The target is a 4'-phosphopantetheinyl transferase family protein from Bacillaceae, with this sequence: MIYGTGIDIVQHSSVEKMLKKGTFQPFIRKWFSEYELHLIKMASSQIKQFSVLFSIKEAFIKASNGIAKLKDTRKITILKYHDSYEIVGFYKEFLNDKTYSIDISQNDLYTISSICIFYREGSSYD

The starting binder is a nanobody of 114 residues: QVQLVESGGGLVQVGGSLRLSCVVSGSVSSSYIIGWYRQAPGKRREMVADIYERDYIDYAGSVKGRFTISRDNAKKTSYLQMNNVKPEDTGVYYCRLYYGDRYWGQGTQVTVSS

Predicted complex (target, then binder):
């Protein structure tokens, strides 16, 4: 049974404009952990990595049915391993009795992330 | 480049205490996620404790209240304080790091004897 779903789309040009203005630094720390900022800094495309991490967080907020809110964005810690992402940290306890998927689609202009959260209890075998 | 070295393993009596250390070395800042995992003979490696940004900590149910994870960012070291140890705590304890990639230490043996 579906607990909730969320999708978020990030336009890369908007991210590029924000990063160039230099007024973004206080908001970055409100959105990203030090680990996530390191991921962005070291990525081959900072804009794309930012877009992935941000869109996952926004999709999770939407899928969480009010458990996570915009003010909680930094608490939504996204762990990266190769091309896979996992939600860890503060919200791991909320997810322990659930299953979820994170799906990411990306081209040169946009990043789209979608999250579907399922109740573990009563899950189908299909 | 990045290396993890565990220490502090050994033989400990049931009900006793032991402190494990994991030192992170190489070209690494303190912007990492670190935790402790263990593997008993014939079993899968399992999470013991993870420590995340702002010191949010996740413990395996079997060790809650007995084990405490901490980190010293200045020393790039994580500690696992094991109290009131039980025979099921026997195994190889690994530290695990995420810092752009995933890294494992070599492991340190903990053996709980009656």
């Amino acid at each position: 049974m579906i607990y909730g779903t969320g999708i978020d789309i990030v336009q890369h040009s908007s991210v590029e404009k924000m990063l160039k203005k230099g007024t973004f630094q206080p908001f970055i720390r409100k959105w990203f952990s030090e680990y996530e900022l390191h991921l962005i800094k070291m990525a081959s495309s900072q804009i794309k990595q930012f877009s992935v991490l941000f869109s996952i967080k926004e999709a999770f907020i939407k899928a969480s049915n009010g458990i996570a809110k915009l003010k909680d964005t930094r608490k939504i810690t996204i762990l990266k391993y190769h091309d896979s992402y996992e939600i860890v940290g503060f919200y791991k306890e909320f997810l322990n009795d659930k299953t979820y998927s994170i799906d990411i689609s990306q081209n040169d202009l946009y990043t789209i992330s979608s999250i579907c959260i399922f109740y573990r209890e009563g899950s189908s075998y299909d | 480049q990045v290396q993890l070295v565990e220490s502090g393993g050994g033989l400990v009596q049931v009900g006793g205490s032991l402190r494990l250390s994991c030192v992170v070395s190489g070209s690494v800042s303190s912007s990492y996620i670190i935790g402790w995992y263990r593997q008993a003979p014939g079993k899968r490696r399992e999470m013991v404790a993870d420590i995340y940004e702002r010191d949010y900590i996740d413990y395996a149910g079997s060790v809650k209240g007995r084990f405490t994870i901490s980190r010293d960012n200045a020393k790039k070291t994580s500690y696992l304080q094991m109290n009131n140890v039980k025979p099921e705590d026997t195994g190889v304890y690994y530290c695990r790091l995420y810092y752009g990639d995933r890294y494992w230490g070599q492991g340190t043996q903990v053996t709980v004897s009656s």

Numbering runs sequentially along each chain, with no antibody scheme. All structures and binding effects here are computed rather than measured.

The site on the target spans helical residues (E34, Y35, H38, R74, K75, K92), strand residues (T77, L79, Y81, V88) and loop residues (S33, G89, F90). In the binder's CDR1, S31 rests against target E34 and H38, and I33 against Y35. In CDR2, Y52, E53, R54, Y56 and D58 cover target S33, E34, R74, V88, G89, F90 and K92. In CDR3, Y98, Y99 and R102 meet target Y35, H38, L79 and Y81. Each round mutates the incumbent, meaning the best design so far, and is compared with it.

## Round 1: R102K

In terms of predicted binding, R102K is a large step backward from the incumbent. Binder R102, in CDR3, lies against target Y81 and hydrogen bonds to it, whereas the lysine variant has no reliable pose. Lysine keeps the charge, so the difference may lie in arginine's flat guanidinium group, which suits an aromatic ring.

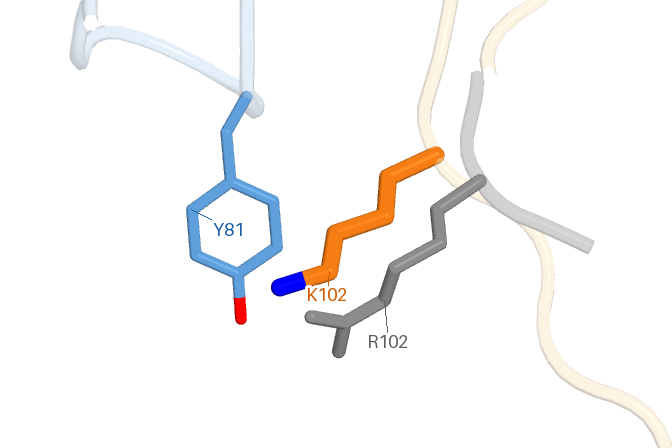
R102K beside target Y81, with the old side chain in gray, the new one in orange and target residues in blue. The close-ups each come from a single predicted structure, whose polar contacts are dashed; the text follows the consensus of the predictions, so the two can differ.

## Round 2: Y56R+Y98K

Think of Y56R+Y98K as a major downgrade to predicted binding. Binder Y56 covers target G89 and F90, while Y98 sits against target Y35, L79 and Y81. The variant cannot be placed with confidence. Flexible cations are plausibly poor substitutes for rings on these largely nonpolar patches, though the two effects cannot be separated.

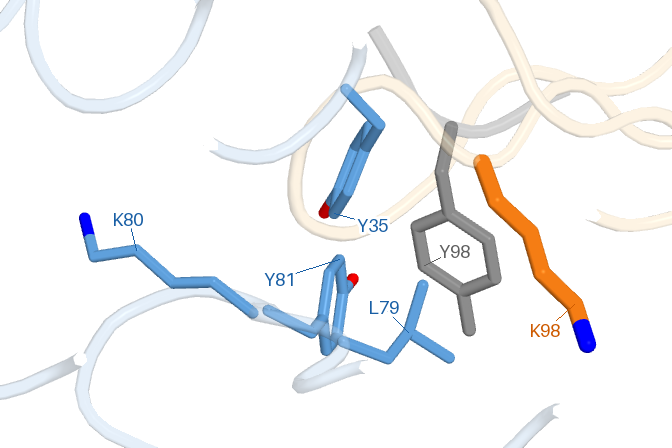
Y98K near target Y35, L79, K80 and Y81, with the variant laid onto the earlier design's pose.

## Round 3: Y99H

Per the model, binding after Y99H moves sharply downward relative to the incumbent. Binder Y99, in CDR3, leans on target H38, and with histidine there is no dependable pose. The smaller ring may fail to reproduce what tyrosine offers this helix.

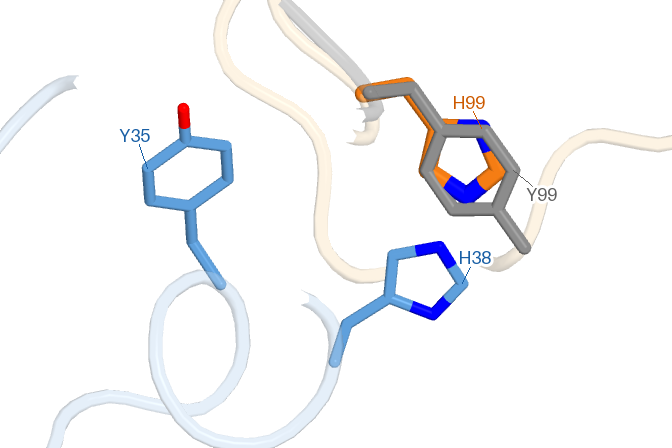
Y99H with target Y35 and H38.

## Round 4: R54E

The R54E mutant is classified as affinity-reducing in the prediction. Binder R54, in CDR2, touches target R74 despite their like charges, and glutamate turns that pairing into a salt bridge. However, binder E53 loses its own bridge to R74, while gaining a hydrogen bond to target S33. The two acids may be competing for one partner, so the bridge merely moves.

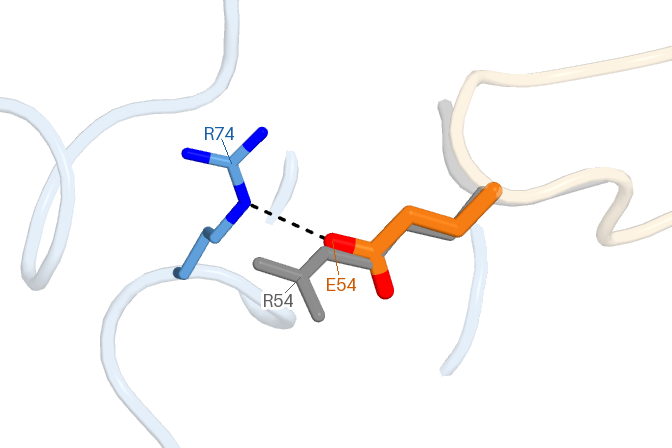
R54E next to target R74.

## Round 5: R54W+Y56F

The modelled outcome of R54W+Y56F is a strongly destabilized complex. It puts a bulky indole where the binder meets target R74 and removes the hydroxyl from the ring over target G89 and F90. No trustworthy pose emerges, and either mutation could be responsible.

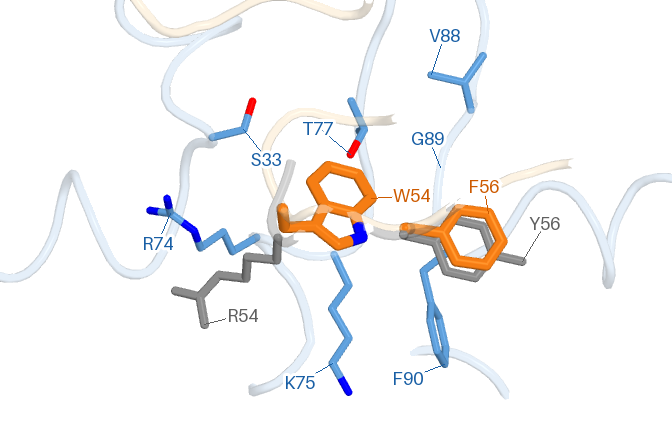
R54W+Y56F amid target S33, R74, K75, T77, V88, G89 and F90, with the variant laid onto the earlier design's pose.

## Round 6: Y56D+Y99F

Y56D+Y99F seems to hurt predicted binding badly. The binder trades its ring on target G89 and F90 for a short acid, and loses the hydroxyl from its ring on target H38. The model finds no convincing arrangement. Burying a charge against the loop could be costly, but this pair cannot establish that.

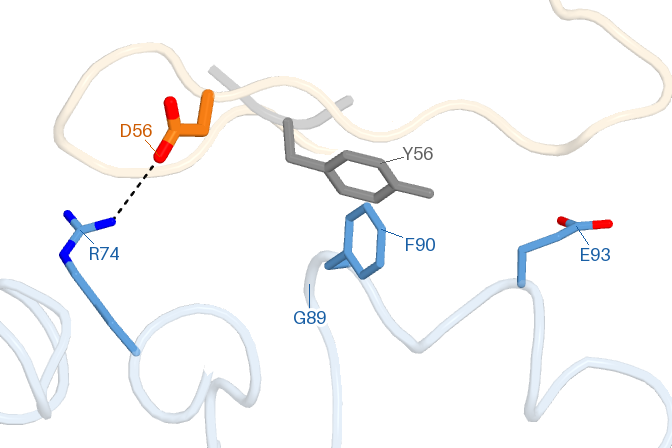
Y56D near target R74, G89, F90 and E93.

## Round 7: D101Q

For predicted binding, D101Q is a long step back from the incumbent. Binder D101, in CDR3, only grazes target Y81, yet the glutamine variant has no well-defined pose. So faint a contact does not explain the loss. The aspartate may help shape CDR3 itself.

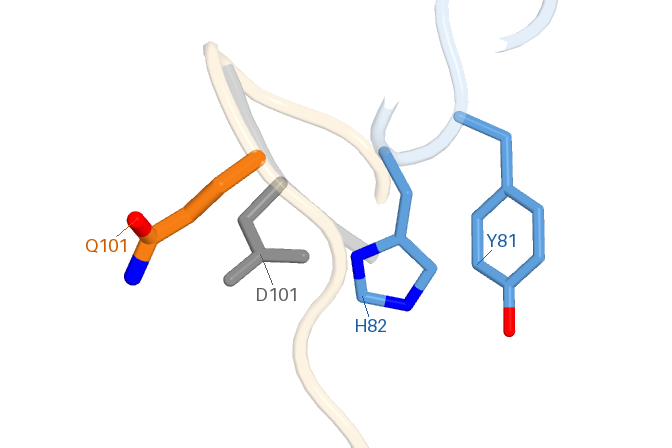
D101Q near target Y81 and H82.

## Round 8: Y52F

Think of Y52F as a steep downgrade in modelled binding. Binder Y52, in CDR2, rests on target V88 and G89. Phenylalanine keeps the ring, but the placement of the binder becomes uncertain. The hydroxyl appears to matter, although it makes no identified hydrogen bond to the target that would explain why.

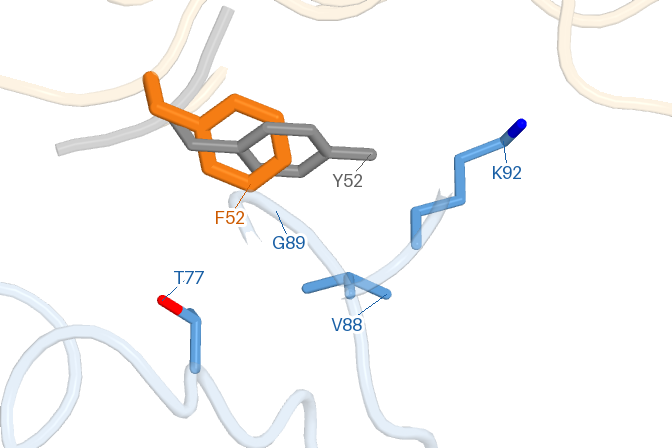
Y52F with target T77, V88, G89 and K92.

## Round 9: E53D

Per the model, binding after E53D moves upward, and this variant becomes the incumbent. Binder E53, in CDR2, touches target S33 and E34, hydrogen bonds to the E34 backbone and forms a salt bridge with R74. Aspartate keeps the S33 contact and the bridge but lets go of E34. The shorter acid may hold R74 with less flexibility to lose, while staying clear of the negative E34 side chain.

In the new incumbent, binder S31 rests on target E34 alone, Y56 on K75 and F90, and Y98 on Y35 and L79.

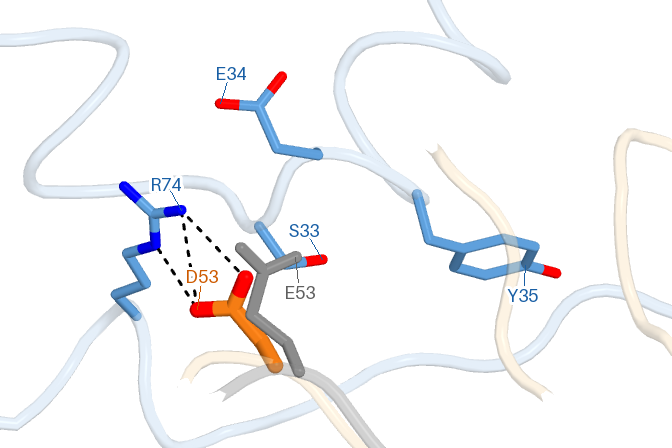
E53D among target S33, E34, Y35 and R74.

## Round 10: I33M

The model classes I33M as strongly affinity-reducing. Binder I33, in CDR1, presses against target Y35, and the methionine variant gives no credible pose. Both residues are hydrophobic, which suggests that isoleucine's compact, branched shape matters here.

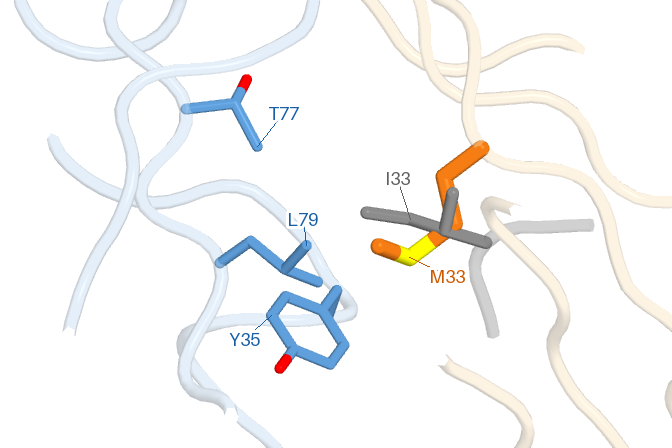
I33M with target Y35, T77 and L79.

## Round 11: S31W+R102W

S31W+R102W is predicted to destabilize the complex severely. Tryptophans replace the binder's small serine against target E34 and its arginine bonded to target Y81, and the pose is left unresolved. Crowding is a reasonable guess, but it cannot be pinned on either position.

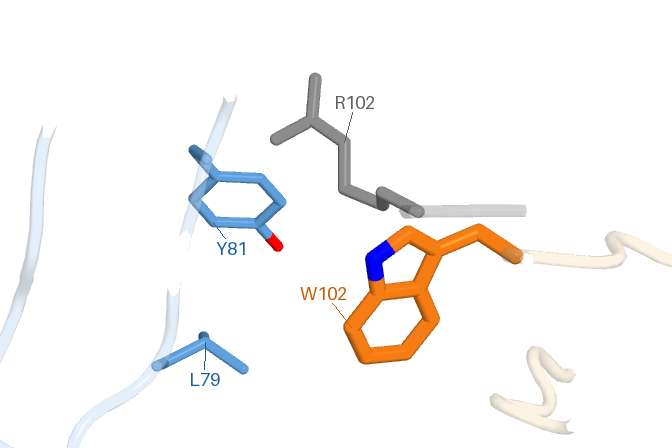
R102W near target L79 and Y81.

## Round 12: I33E+Y98L

I33E+Y98L appears to do great harm to computed binding. Both binder positions contact target Y35, with Y98 also reaching L79, and the variant cannot be positioned reliably. Adding a charge and removing a ring probably disrupts this shared hydrophobic patch, though their separate costs are unknown.

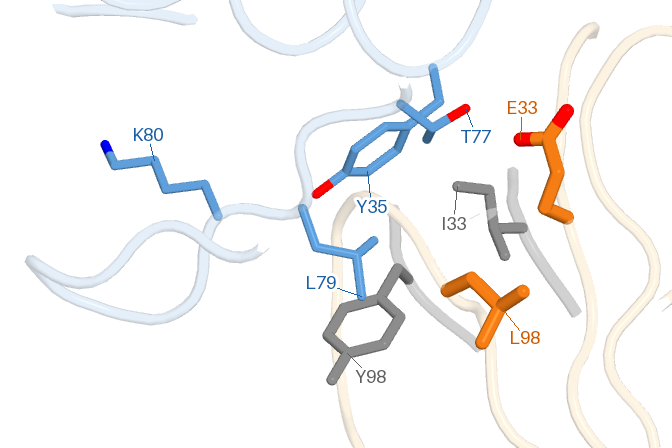
I33E+Y98L near target Y35, T77, L79 and K80, with the variant laid onto the earlier design's pose.

## Round 13: S31T

In terms of expected binding, S31T falls far behind the incumbent. Binder S31 touches target E34, and threonine keeps that contact while adding H38. More contact is therefore no guarantee of a better design. The branched side chain may crowd this helix or constrain CDR1.

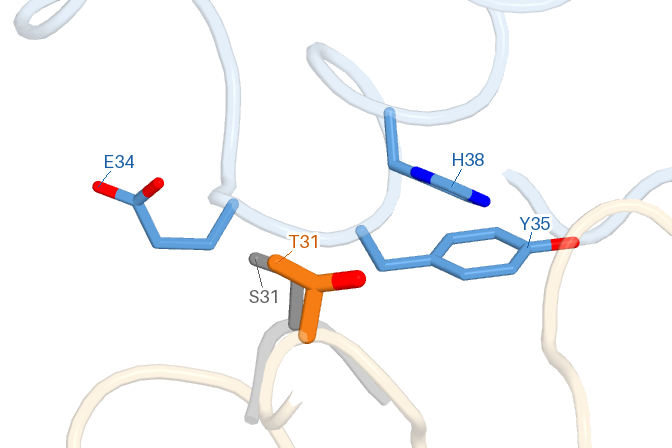
S31T beside target E34, Y35 and H38.

## Round 14: R102E

Think of R102E as a heavy downgrade to predicted binding. Where the binder's arginine lies on target Y81 and hydrogen bonds to it, glutamate hardly reaches the ring. Binder D58 gains some packing on target K92, evidently too little to compensate. Since lysine also fares poorly at 102, arginine's shape probably counts as well as its charge.

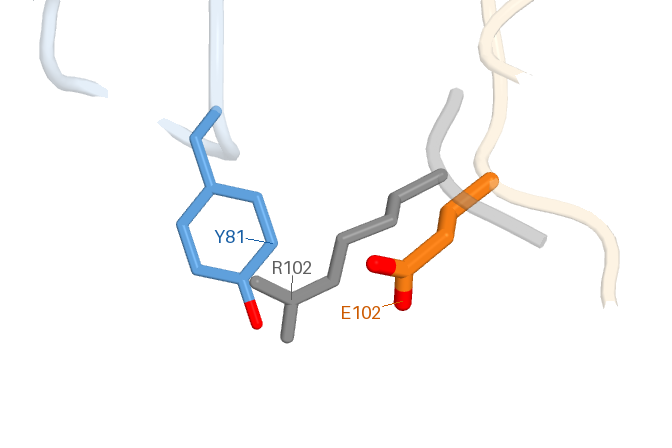
R102E near target Y81.

## Round 15: S31Q+Y52H

Per the model, binding after S31Q+Y52H drops far below the incumbent's. The binder gains a longer side chain facing target E34 and a smaller ring over target V88 and G89, and no secure pose results. Both positions have already proved sensitive to single mutations, so either could account for this.

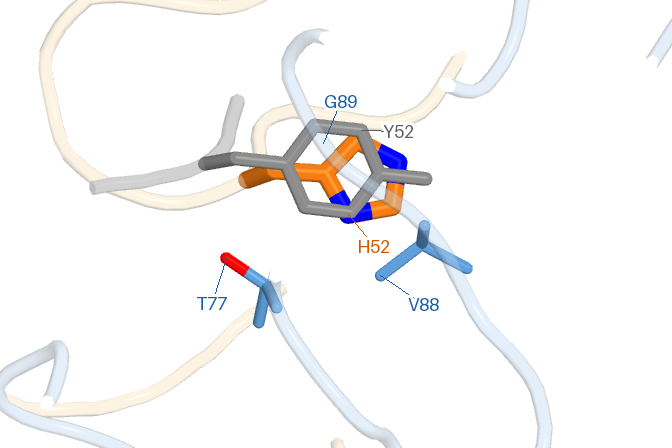
Y52H with target T77, V88 and G89.

## Round 16: Y99F

Y99F, now tested alone, is classified as strongly affinity-reducing by the model. The binder's phenylalanine still rests on target H38, as tyrosine does, so the contacts leave the loss unexplained. Together with Y99H, it suggests that this position needs both the full ring and its hydroxyl. It also means that Y56D need not be the cause of the loss in round 6.

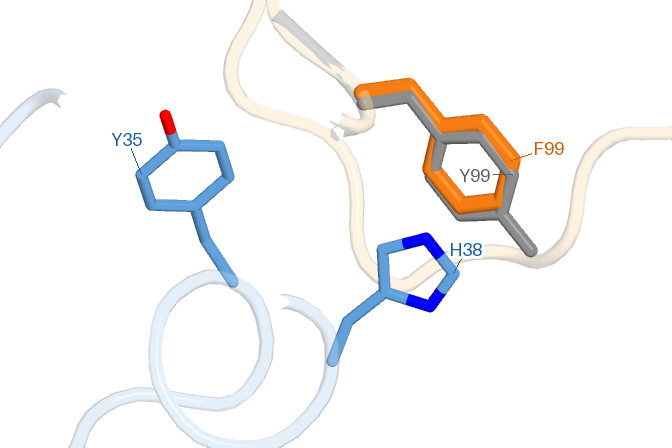
Y99F beside target Y35 and H38.

## Round 17: I33L+Y56H

The computed outcome of I33L+Y56H is a much less stable complex. Leucine shifts the branch point of the binder side chain on target Y35, while histidine shrinks the ring on target K75 and F90. The model settles on no clear pose. A need for isoleucine's shape would fit round 10, but histidine may contribute too.

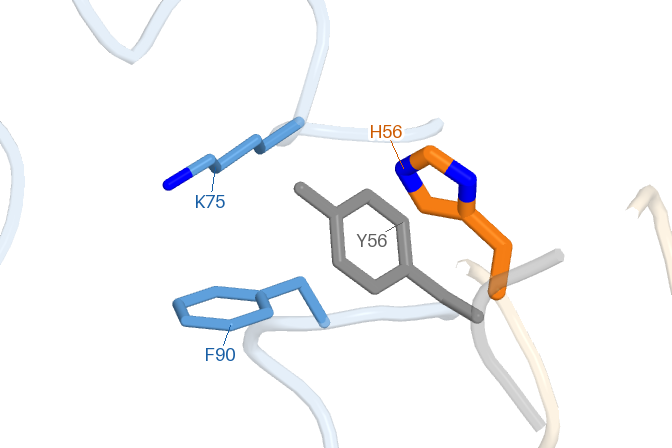
Y56H near target K75 and F90, with the variant laid onto the earlier design's pose.

## Round 18: S31G+Y56N

S31G+Y56N seems to help predicted binding, and both mutations join E53D in the new incumbent. Binder S31 rests against target E34, whereas glycine only brushes E34, Y35 and H38. At binder position 56, tyrosine's packing on target K75 and F90 gives way to a polar network. Asparagine hydrogen bonds to the backbones of K75 and F90 and to T77, while sitting against G89 and F90.

Elsewhere, binder Y52 gains contact with target T77. Binder R54 leaves target R74, Y98 leaves target Y35, and R102 loses its hydrogen bond to target Y81 but still lies against it. A short, neutral amide that can both donate and accept hydrogen bonds plausibly suits the exposed backbone here, and glycine may ease crowding at the helix. Neither mutation is tested alone, so the credit belongs to the pair.

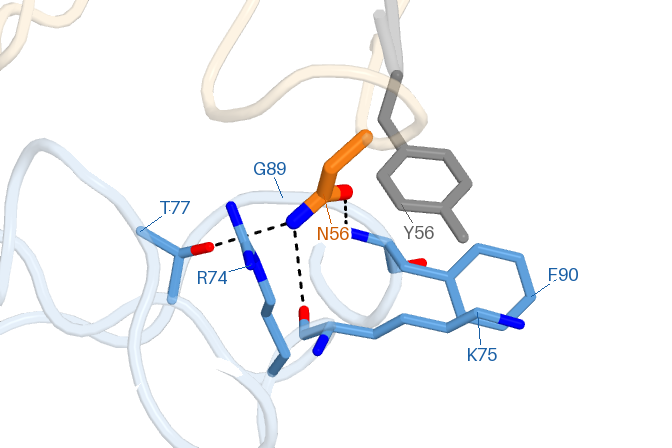
Y56N among target R74, K75, T77, G89 and F90.

## Round 19: G31P+R102Y

For modelled binding, G31P+R102Y is a big step backward from the incumbent. Proline presses on target Y35 and H38, which the binder's glycine only skims, and tyrosine at 102 keeps contact with target Y81. Binder Y98 regains target Y35 and hydrogen bonds to the K80 backbone. However, binder D58 loses its salt bridge to target K92, and Y99 comes off target H38. Those losses may outweigh the gains, though which mutation causes them is unclear.

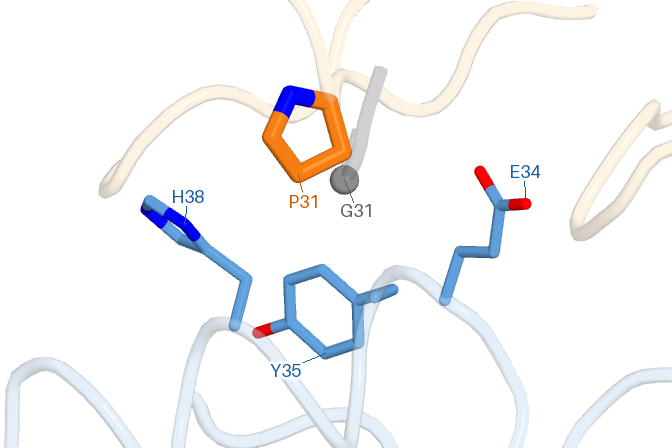
G31P with target E34, Y35 and H38.

## What this target wants from a binder

The best design is the one from round 18, carrying S31G+E53D+Y56N: QVQLVESGGGLVQVGGSLRLSCVVSGSVSSGYIIGWYRQAPGKRREMVADIYDRDNIDYAGSVKGRFTISRDNAKKTSYLQMNNVKPEDTGVYYCRLYYGDRYWGQGTQVTVSS

It is predicted to bind far better than the starting nanobody, with moderate confidence in the modelled interface.

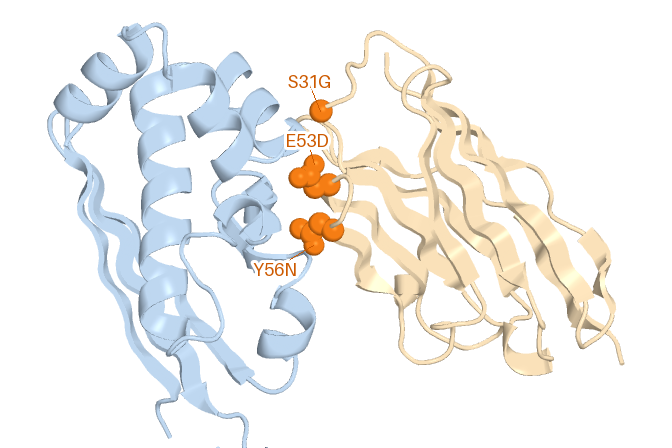
The whole final complex, with the target in pale blue, the binder in pale orange and the side chains that differ from the start as orange spheres.

In CDR2, the predictions favor a short acid at binder position 53, bridging to target R74, with D58 paired to target K92. They favor tyrosine at 52, over target T77, V88 and G89. Asparagine at 56, bonded to target T77 and the K75 and F90 backbones, is favored in combination with glycine at 31.

In CDR1 and CDR3, the predictions favor keeping binder I33 on target Y35, Y98 on L79 and Y81, Y99 on H38, and R102 against Y81. The evidence for Y98 comes only from paired mutations. Binder D101 is also worth keeping despite its minimal contact.

The predictions argue against anything larger than serine at binder position 31, a second acid at 54, and removing the hydroxyl from Y52 or Y99. Even conservative swaps such as I33M and R102K carry large computed costs, and a new contact or salt bridge has to be weighed against what it displaces.